# Mutating a minibinder against the sporulation protein YabP

The target is sporulation protein YabP from Halanaerobiaceae, or possibly one domain of it: MKNQQDTGKENIAAHSFSLNNRKQLNMTGVKEVVTFNENKVILQTTQGNLSIKGEDLNIHNLNLDDGSVKIEGYVSSLEYTDKINSKGLLNKLFK

The starting design is a helical minibinder of 94 residues: MSEEEREEYFRRLRRAIMRAAYRRAKARGVPEEQITKALVSVANIFNQVEDIDLEKVLEAVRRLRAESSDPNERAVAEIMEEILELYIAEAANQ

Predicted complex (target, then binder):
Amino acid sequence: MKNQQDTGKENIAAHSFSLNNRKQLNMTGVKEVVTFNENKVILQTTQGNLSIKGEDLNIHNLNLDDGSVKIEGYVSSLEYTDKINSKGLLNKLFK
Amino acid sequence: MSEEEREEYFRRLRRAIMRAAYRRAKARGVPEEQITKALVSVANIFNQVEDIDLEKVLEAVRRLRAESSDPNERAVAEIMEEILELYIAEAANQ
């Protein structure tokens, strides 16, 4: 695997999303679906891990080549839960 | 290898496996909606298994295939089994 970035070179679009009526969530920049059930979706995006909570959540049209996904259901919250520390903060000593 | 390095390695491995399964299912003509649903089931299996234990993942995927009544889910599970077997065999050669 040595130098396989295995990510950006797959033409994954920049991360963005639109949420219509709190029921339809269209998203780009998705690298992986980490967790999914009717109350919680955790996605890895090019901008970090994203936690989506809600009810009756369902995922559609996951395209792992371009990084797009559609999610339906009642959305209660979207929260980026990473690790700001994964890029600059980790290398930056706490001082 | 530190715990953080091990977690990142597993995450990258998981992503590679999931992408390979997606591509092979798509090449077989499984509708994308159905691939999506099957990959969600497999992602949840990965969450239930301890770190870097692909044999336990394979066992769970085999159970998914045996128990599923959805032919598209079974097809994706079959693809996932094949990929996992390759990764497990490659690791054993290390």
């Amino acid at each position: 695997m040595k130098n396989q970035q295995d990510t950006g070179k797959e033409n994954i679009a920049a991360h963005s999303f639109s949420l219509n009526n709190r029921k339809q969530l269209n998203m780009t920049g998705v690298k992986e679906v980490v967790t999914f059930n009717e109350n919680k979706v955790i996605l890895q995006t090019t901008q970090g891990n994203l936690s989506i909570k809600g009810e009756d959540l369902n995922i559609h049209n996951l395209n792992l080549d371009d990084g797009s996904v559609k999610i339906e259901g009642y959305v209660s919250s979207l929260e980026y839960t990473d690790k700001i520390n994964s890029k600059g903060l980790l290398n930056k000593l706490f001082k | 290898m530190s715990e953080e390095e091990r977690e990142e390695y597993f995450r990258r491995l998981r992503r590679a496996i999931m992408r390979a399964a997606y591509r092979r299912a798509k090449a077989r003509g499984v509708p994308e909606e159905q691939i999506t649903k099957a990959l969600v089931s497999v992602a949840n299996i990965f969450n239930q298994v301890e770190d870097i234990d692909l044999e336990k993942v394979l066992e769970a995927v085999r159970r998914l295939r045996a128990e599923s009544s959805d032919p598209n889910e079974r097809a994706v599970a079959e693809i996932m089994e094949e990929i996992l077997e390759l990764y497990i065999a490659e690791a054993a050669n290390q």

The site includes two target strands, spanning Lys31 to Phe36 and Ile59 to His60, a loop from Asn61 to Asp65, and Glu10 near the N-terminus. The binder's first helix brings arginines to the target's Glu10, Glu32 and Asp65, while its second lies against the strands.

All structures here are computed, and every verdict on binding comes from a prediction rather than an experiment. Each step mutates the parent, meaning the best design so far, and is compared with it.

## Step 1: Asn47 to histidine

With histidine in place of the binder's Asn47, the modelled interaction gets stronger. The asparagine, on the second helix, hydrogen bonds to the target's Thr35 and the backbone of Val34. Histidine gives up those bonds and rests against Thr35, while the binder's Asn44 takes over hydrogen bonding to that threonine. The ring may cover the strand better without leaving Thr35 unpartnered. This variant becomes the parent.

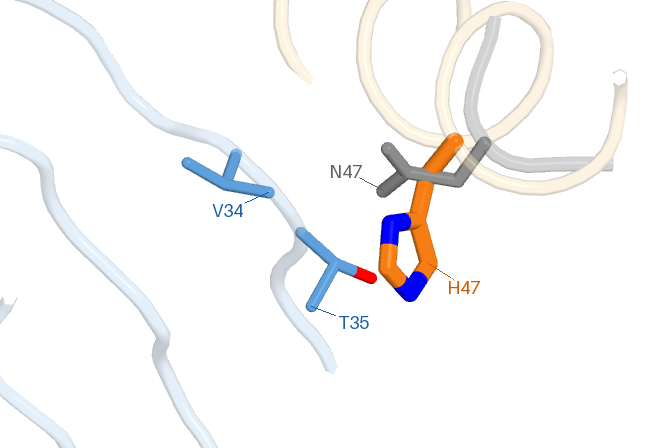
His47 replaces Asn47 near Val34 and Thr35, with the old binder laid onto the new pose; close-ups show old side chains in gray, new ones in orange and target residues in blue. Only one of the repeated predictions is pictured each time, with dashes for its possible hydrogen bonds; only those that persist from model to model count as bonds in the text.

## Step 2: Leu39 to glutamate

Glutamate in place of the binder's Leu39 is predicted to weaken binding sharply. This second-helix leucine only grazes the target's Leu64, yet the variant has no reliable bound pose. A charge may be costly beside that nonpolar side chain, or the leucine may support the binder's own fold. The parent stays.

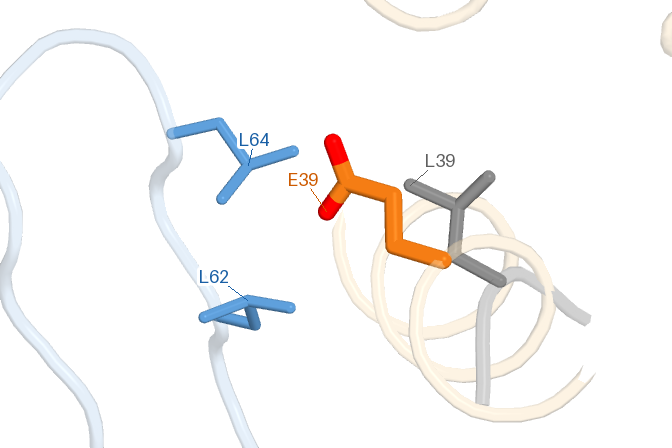
Glu39 replaces Leu39 near the target's Leu62 and Leu64, with the variant laid onto the parent's pose.

## Step 3: Tyr22 to glutamine

Predicted binding is improved by glutamine in place of the binder's Tyr22. From the first helix, tyrosine lies across the target's Asn63, Leu64 and Asp65 and hydrogen bonds to Asn63. Glutamine still touches Leu64, but bonds to the backbone of Leu62 and Leu64. Its amide can both donate and accept hydrogen bonds, which probably suits the exposed loop backbone.

Elsewhere, the binder's Arg15 gains backbone bonds and Ala43 settles against the target's Val33, while Lys26 loses its salt bridge to Asp65 and Asn44 its bond to Thr35. Gln22 is carried forward.

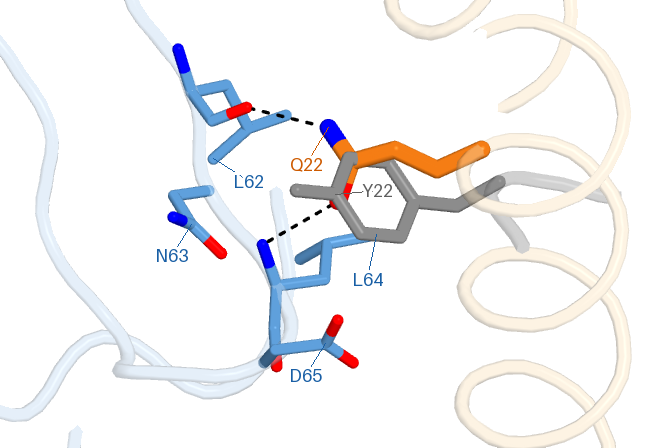
Gln22 replaces Tyr22 beside target residues Leu62 to Asp65.

## Step 4: Lys26 to leucine, Ala43 to aspartate

Leucine in place of the binder's Lys26, together with aspartate in place of Ala43, is expected to reduce affinity greatly. No dependable pose emerges. In the parent, Lys26 just brushes the target's Asn63, whereas Ala43 sits against Val33. Forcing a carboxylate onto that valine seems the likelier problem, but the mutations are not tested separately. Both are dropped.

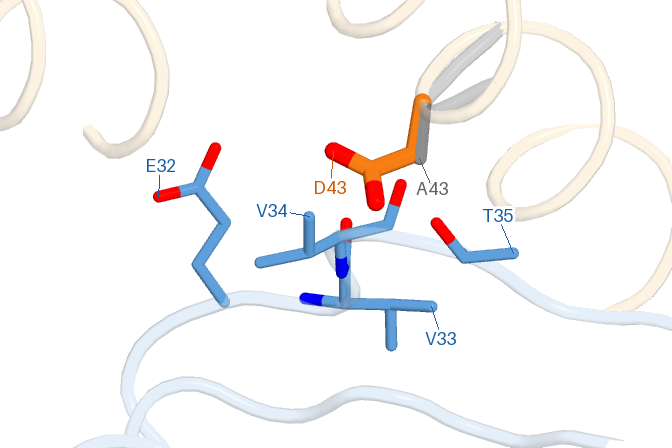
Asp43 replaces Ala43 near target residues Glu32 to Thr35, with the variant laid onto the parent's pose.

## Step 5: Arg14 to phenylalanine, Glu33 to leucine

The binder takes phenylalanine in place of Arg14 and leucine in place of Glu33, and the modelled interaction gets much weaker. Arg14's salt bridge to the target's Glu32 disappears, and phenylalanine finds no lasting partner. Leu33 still leans on the target's His60 but cannot hydrogen bond as glutamate does.

The pose shifts too: the binder's Arg15 turns to Glu32 and loses its backbone bonds, and Arg19 lets go of Asp65. Either mutation could be responsible, and neither is kept.

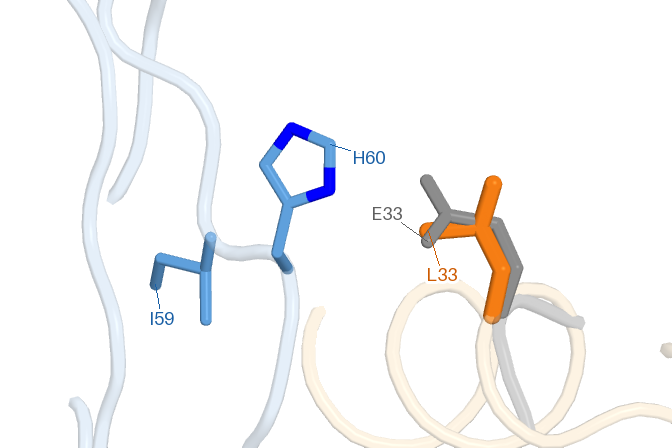
Leu33 replaces Glu33 near the target's Ile59 and His60, with the old binder laid onto the new pose.

## Step 6: Arg12 to methionine

Methionine in place of the binder's Arg12 leaves predicted binding essentially unchanged. Neither side chain makes lasting contact with the target, so this first-helix charge appears dispensable. The parent keeps its arginine.

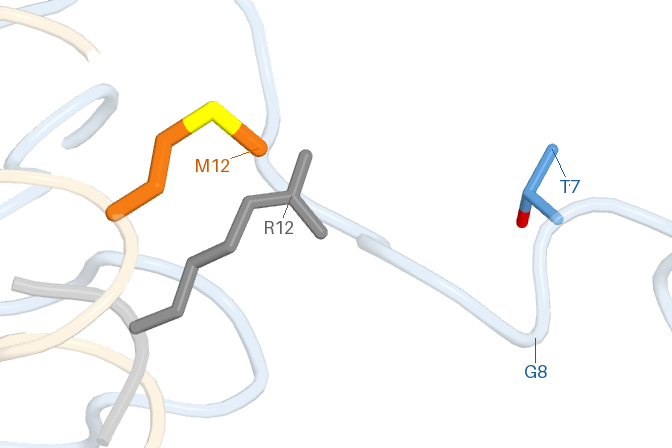
Met12 replaces Arg12, shown with the target's Thr7 and Gly8.

## Step 7: Gln22 to aspartate

With aspartate in place of the binder's Gln22, predicted binding is greatly reduced. The bonds to the backbone of the target's Leu62 and Leu64 vanish, and a negative charge now sits near Asp65. Aspartate is shorter and has no side-chain hydrogen to donate. Since tyrosine and glutamine both fare better, the loop seems to prefer a neutral partner with more reach. Gln22 remains.

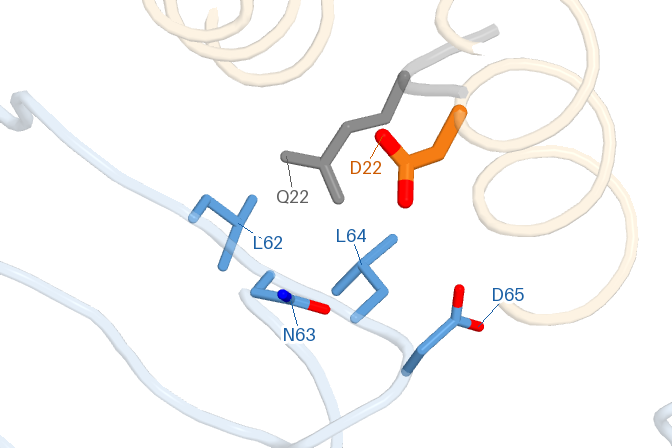
Asp22 replaces Gln22 beside target residues Leu62 to Asp65.

## Step 8: Glu8 to leucine

Leucine in place of the binder's Glu8 makes no appreciable difference to predicted binding. This position, early in the first helix, holds no steady contact with either residue, so the added hydrophobic surface apparently has nothing to cover. The mutation is set aside.

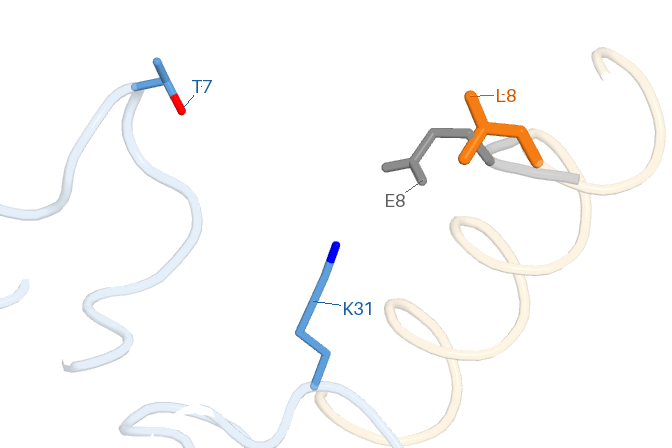
Leu8 replaces Glu8, shown with the target's Thr7 and Lys31.

## Step 9: Arg11 to glutamate, Leu86 to glutamate

Glutamates in place of the binder's Arg11 and Leu86 are expected to enhance affinity. Arg11 only skims the target's Glu32 and Gln44, while Glu11 forms a salt bridge with Lys31, despite lying near the like-charged Glu32. The binder's Arg15 also comes to rest on Glu32 and loses its bond to the Leu64 backbone.

Position 86, on the fourth helix, has no steady contact before or after. The new salt bridge is a plausible explanation, though the gain belongs to the pair. Both enter the parent.

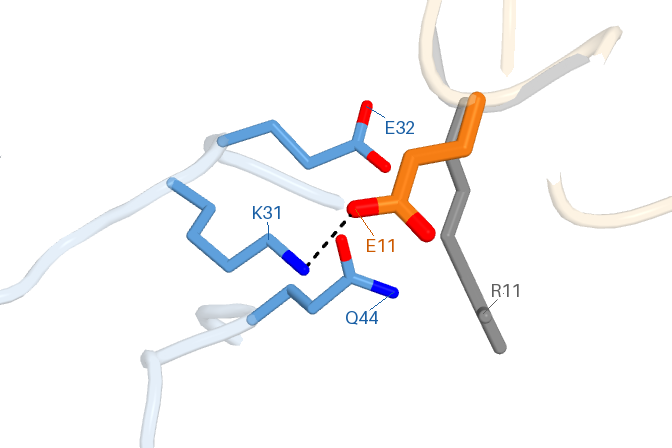
Glu11 replaces Arg11 near the target's Lys31, Glu32 and Gln44, with the old binder laid onto the new pose.

## Step 10: Val30 to isoleucine, Ser68 to valine

Isoleucine in place of the binder's Val30, with valine in place of Ser68, is predicted to strengthen binding. Both positions lie in loops without lasting target contact, and the only interface change is the loss of the hydrogen bond from the binder's Glu33 to His60. The contacts do not explain the gain. Both mutations are carried forward.

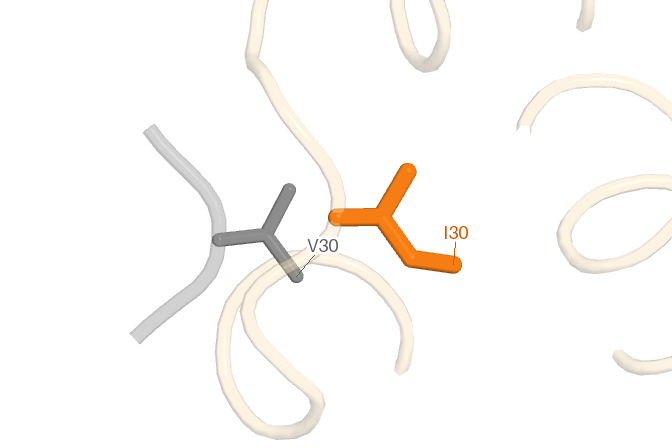
Ile30 replaces Val30, with no target residue close enough to draw.

## Step 11: Ala16 to leucine

Predicted binding holds about level with leucine in place of the binder's Ala16. The alanine grazes the target's Asn3, and leucine makes no steady contact. Nearby, the binder's Ala20 touches the target's Asp6 and Arg24 forms a salt bridge with it, but Glu86 brings a like charge close, perhaps offsetting them. Ala16 stays.

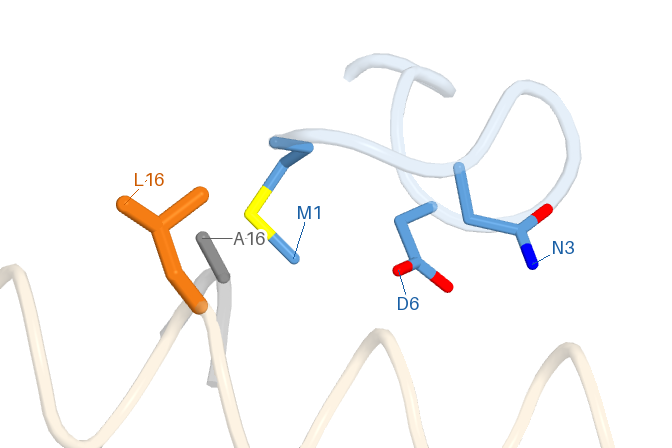
Leu16 replaces Ala16 near the target's Met1, Asn3 and Asp6.

## Step 12: Glu11 to aspartate, Arg19 to proline

The modelled interaction gets far weaker with aspartate in place of the binder's Glu11 and proline in place of Arg19. The variant has no convincing pose. In the parent, Arg19 bridges the target's Glu10 and Asp65, bonds to the Lys9 backbone and lies against Leu64. Proline lacks that charge and reach, and tends to disrupt helices. The shorter Asp11 might also struggle to reach the target's Lys31, so the blame cannot be divided. Both are discarded.

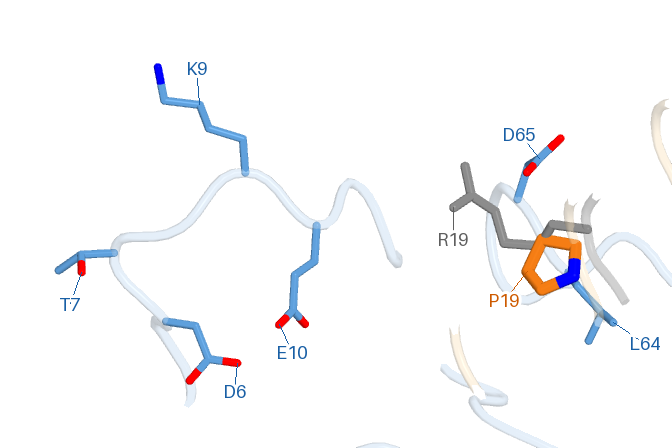
Pro19 replaces Arg19 near target residues including Lys9, Glu10, Leu64 and Asp65.

## Step 13: Ala20 to glutamine

Glutamine in place of the binder's Ala20 has little effect on expected affinity. Although it adjoins the well-connected Arg19, neither residue here engages the target steadily, and the longer amide finds no partner. The parent is retained.

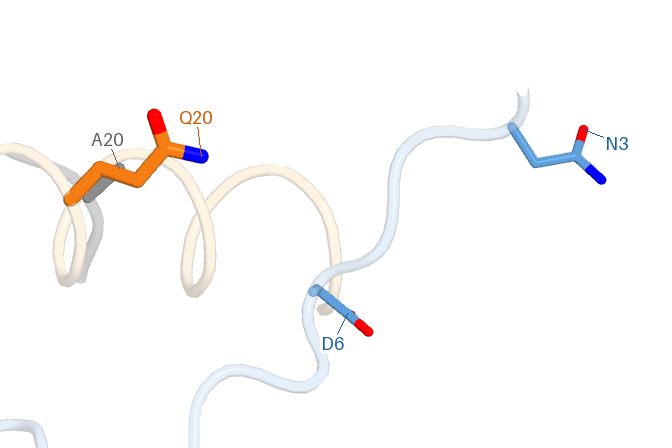
Gln20 replaces Ala20, shown with the target's Asn3 and Asp6.

## Step 14: Arg19 to lysine, Arg23 to tryptophan

Lysine in place of the binder's Arg19, combined with tryptophan in place of Arg23, is predicted to weaken binding severely. Lys19 still touches the target's Leu64 but loses both salt bridges and the bond to the Lys9 backbone. Trp23 makes no steady contact, so Asp65 loses both arginine partners.

Arginine's broad guanidinium group can engage several acceptors at once, which may be why keeping the charge at position 19 does not preserve the contacts. The two effects are not separated, and both arginines stay.

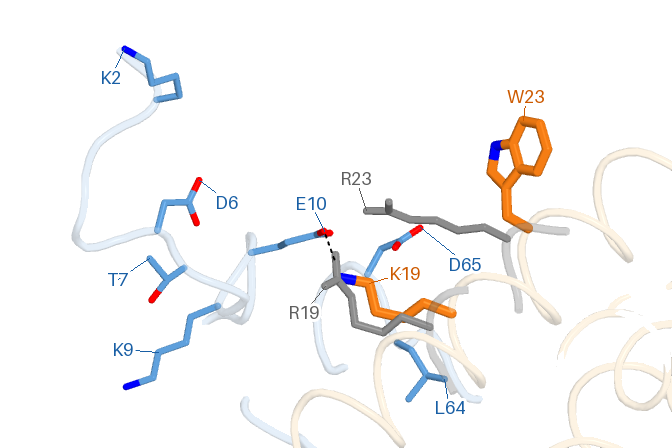
Lys19 and Trp23 replace two arginines near target residues including Lys9, Glu10, Leu64 and Asp65.

## Step 15: Arg24 to asparagine

With asparagine in place of the binder's Arg24, predicted binding is about the same. A glancing contact with the target's Asn3 goes, and the binder's Glu86 picks up one with Gln4. These peripheral contacts seem to matter little, and the mutation is not adopted.

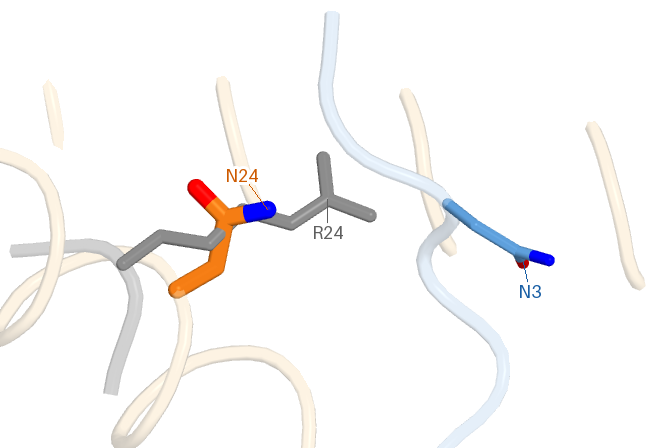
Asn24 replaces Arg24 near the target's Asn3.

## Step 16: Met18 to leucine, His47 to tryptophan

Leucine in place of the binder's Met18 and tryptophan in place of His47 are together expected to reduce affinity. Leu18 sits more fully against the target's Leu64. In this parent, His47 touches Val34 and hydrogen bonds to Glu32. Tryptophan loses that bond but spreads over Val34, Gln44, Ser86, Leu89 and Leu90 of the target.

Meanwhile, the binder's Asn44 loses its bond to the Phe36 backbone, and Gln22 its packing on Leu64. The extra contact may come at the cost of fit, though either mutation could be the cause. Neither is kept.

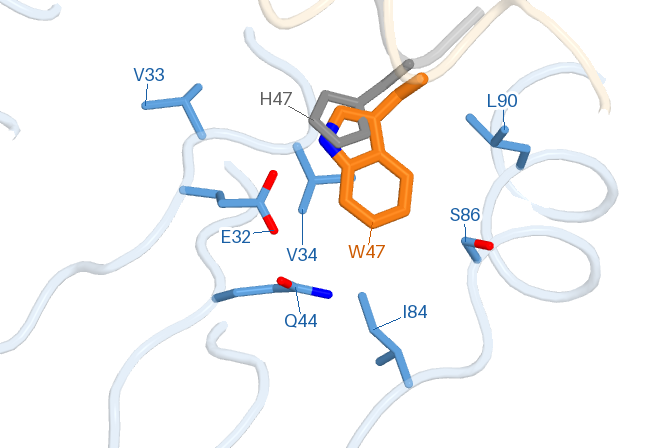
Trp47 replaces His47 near target residues including Glu32, Val34, Gln44, Ser86 and Leu90.

## What the predictions favor against YabP

The best design comes from step 10 and carries Glu11, Gln22, Ile30, His47, Val68 and Glu86. Its predicted binding is far stronger than the starting design's, and its interface is modelled with confidence.

Its sequence is: MSEEEREEYFERLRRAIMRAAQRRAKARGIPEEQITKALVSVANIFHQVEDIDLEKVLEAVRRLRAEVSDPNERAVAEIMEEILEEYIAEAANQ

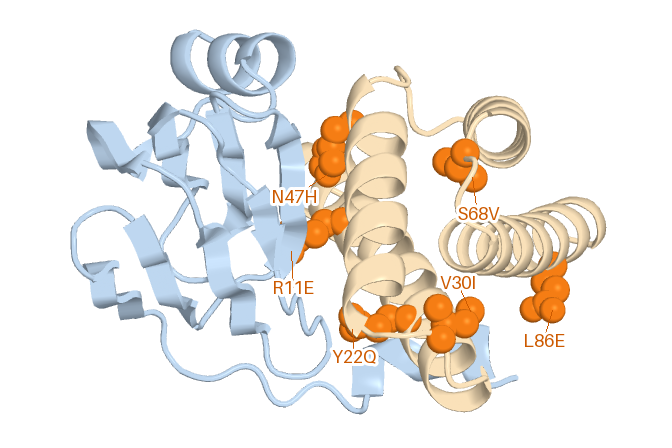
The final complex shows the target in pale blue, the binder in pale orange and the mutated side chains as orange spheres.

On the binder's first helix, the predictions favor matched charges: Arg14 for the target's Glu32, Arg15 and Arg19 for Glu10, Arg19 and Arg23 for Asp65, and Glu11 for Lys31. Position 22 does best with glutamine, a neutral amide that reaches the backbone of the target's Leu62 and Leu64.

On the second helix, they favor compact, uncharged side chains. Thr36 covers the target's Ile59, His60 and Leu62, Val40 meets Phe36 and Ile59, and Asn44 bonds to the Phe36 backbone, although none of these three is varied. Ala43 fits against Val33, and histidine is preferred to asparagine at position 47.

The predictions argue against acids at binder positions 22 and 39. Less directly, since these come in paired mutations, they discourage aspartate at 43, tryptophan at 47, and replacing Arg14, Arg19 or Arg23. The substitutions tried at positions 8, 12, 16, 20 and 24 make little predicted difference.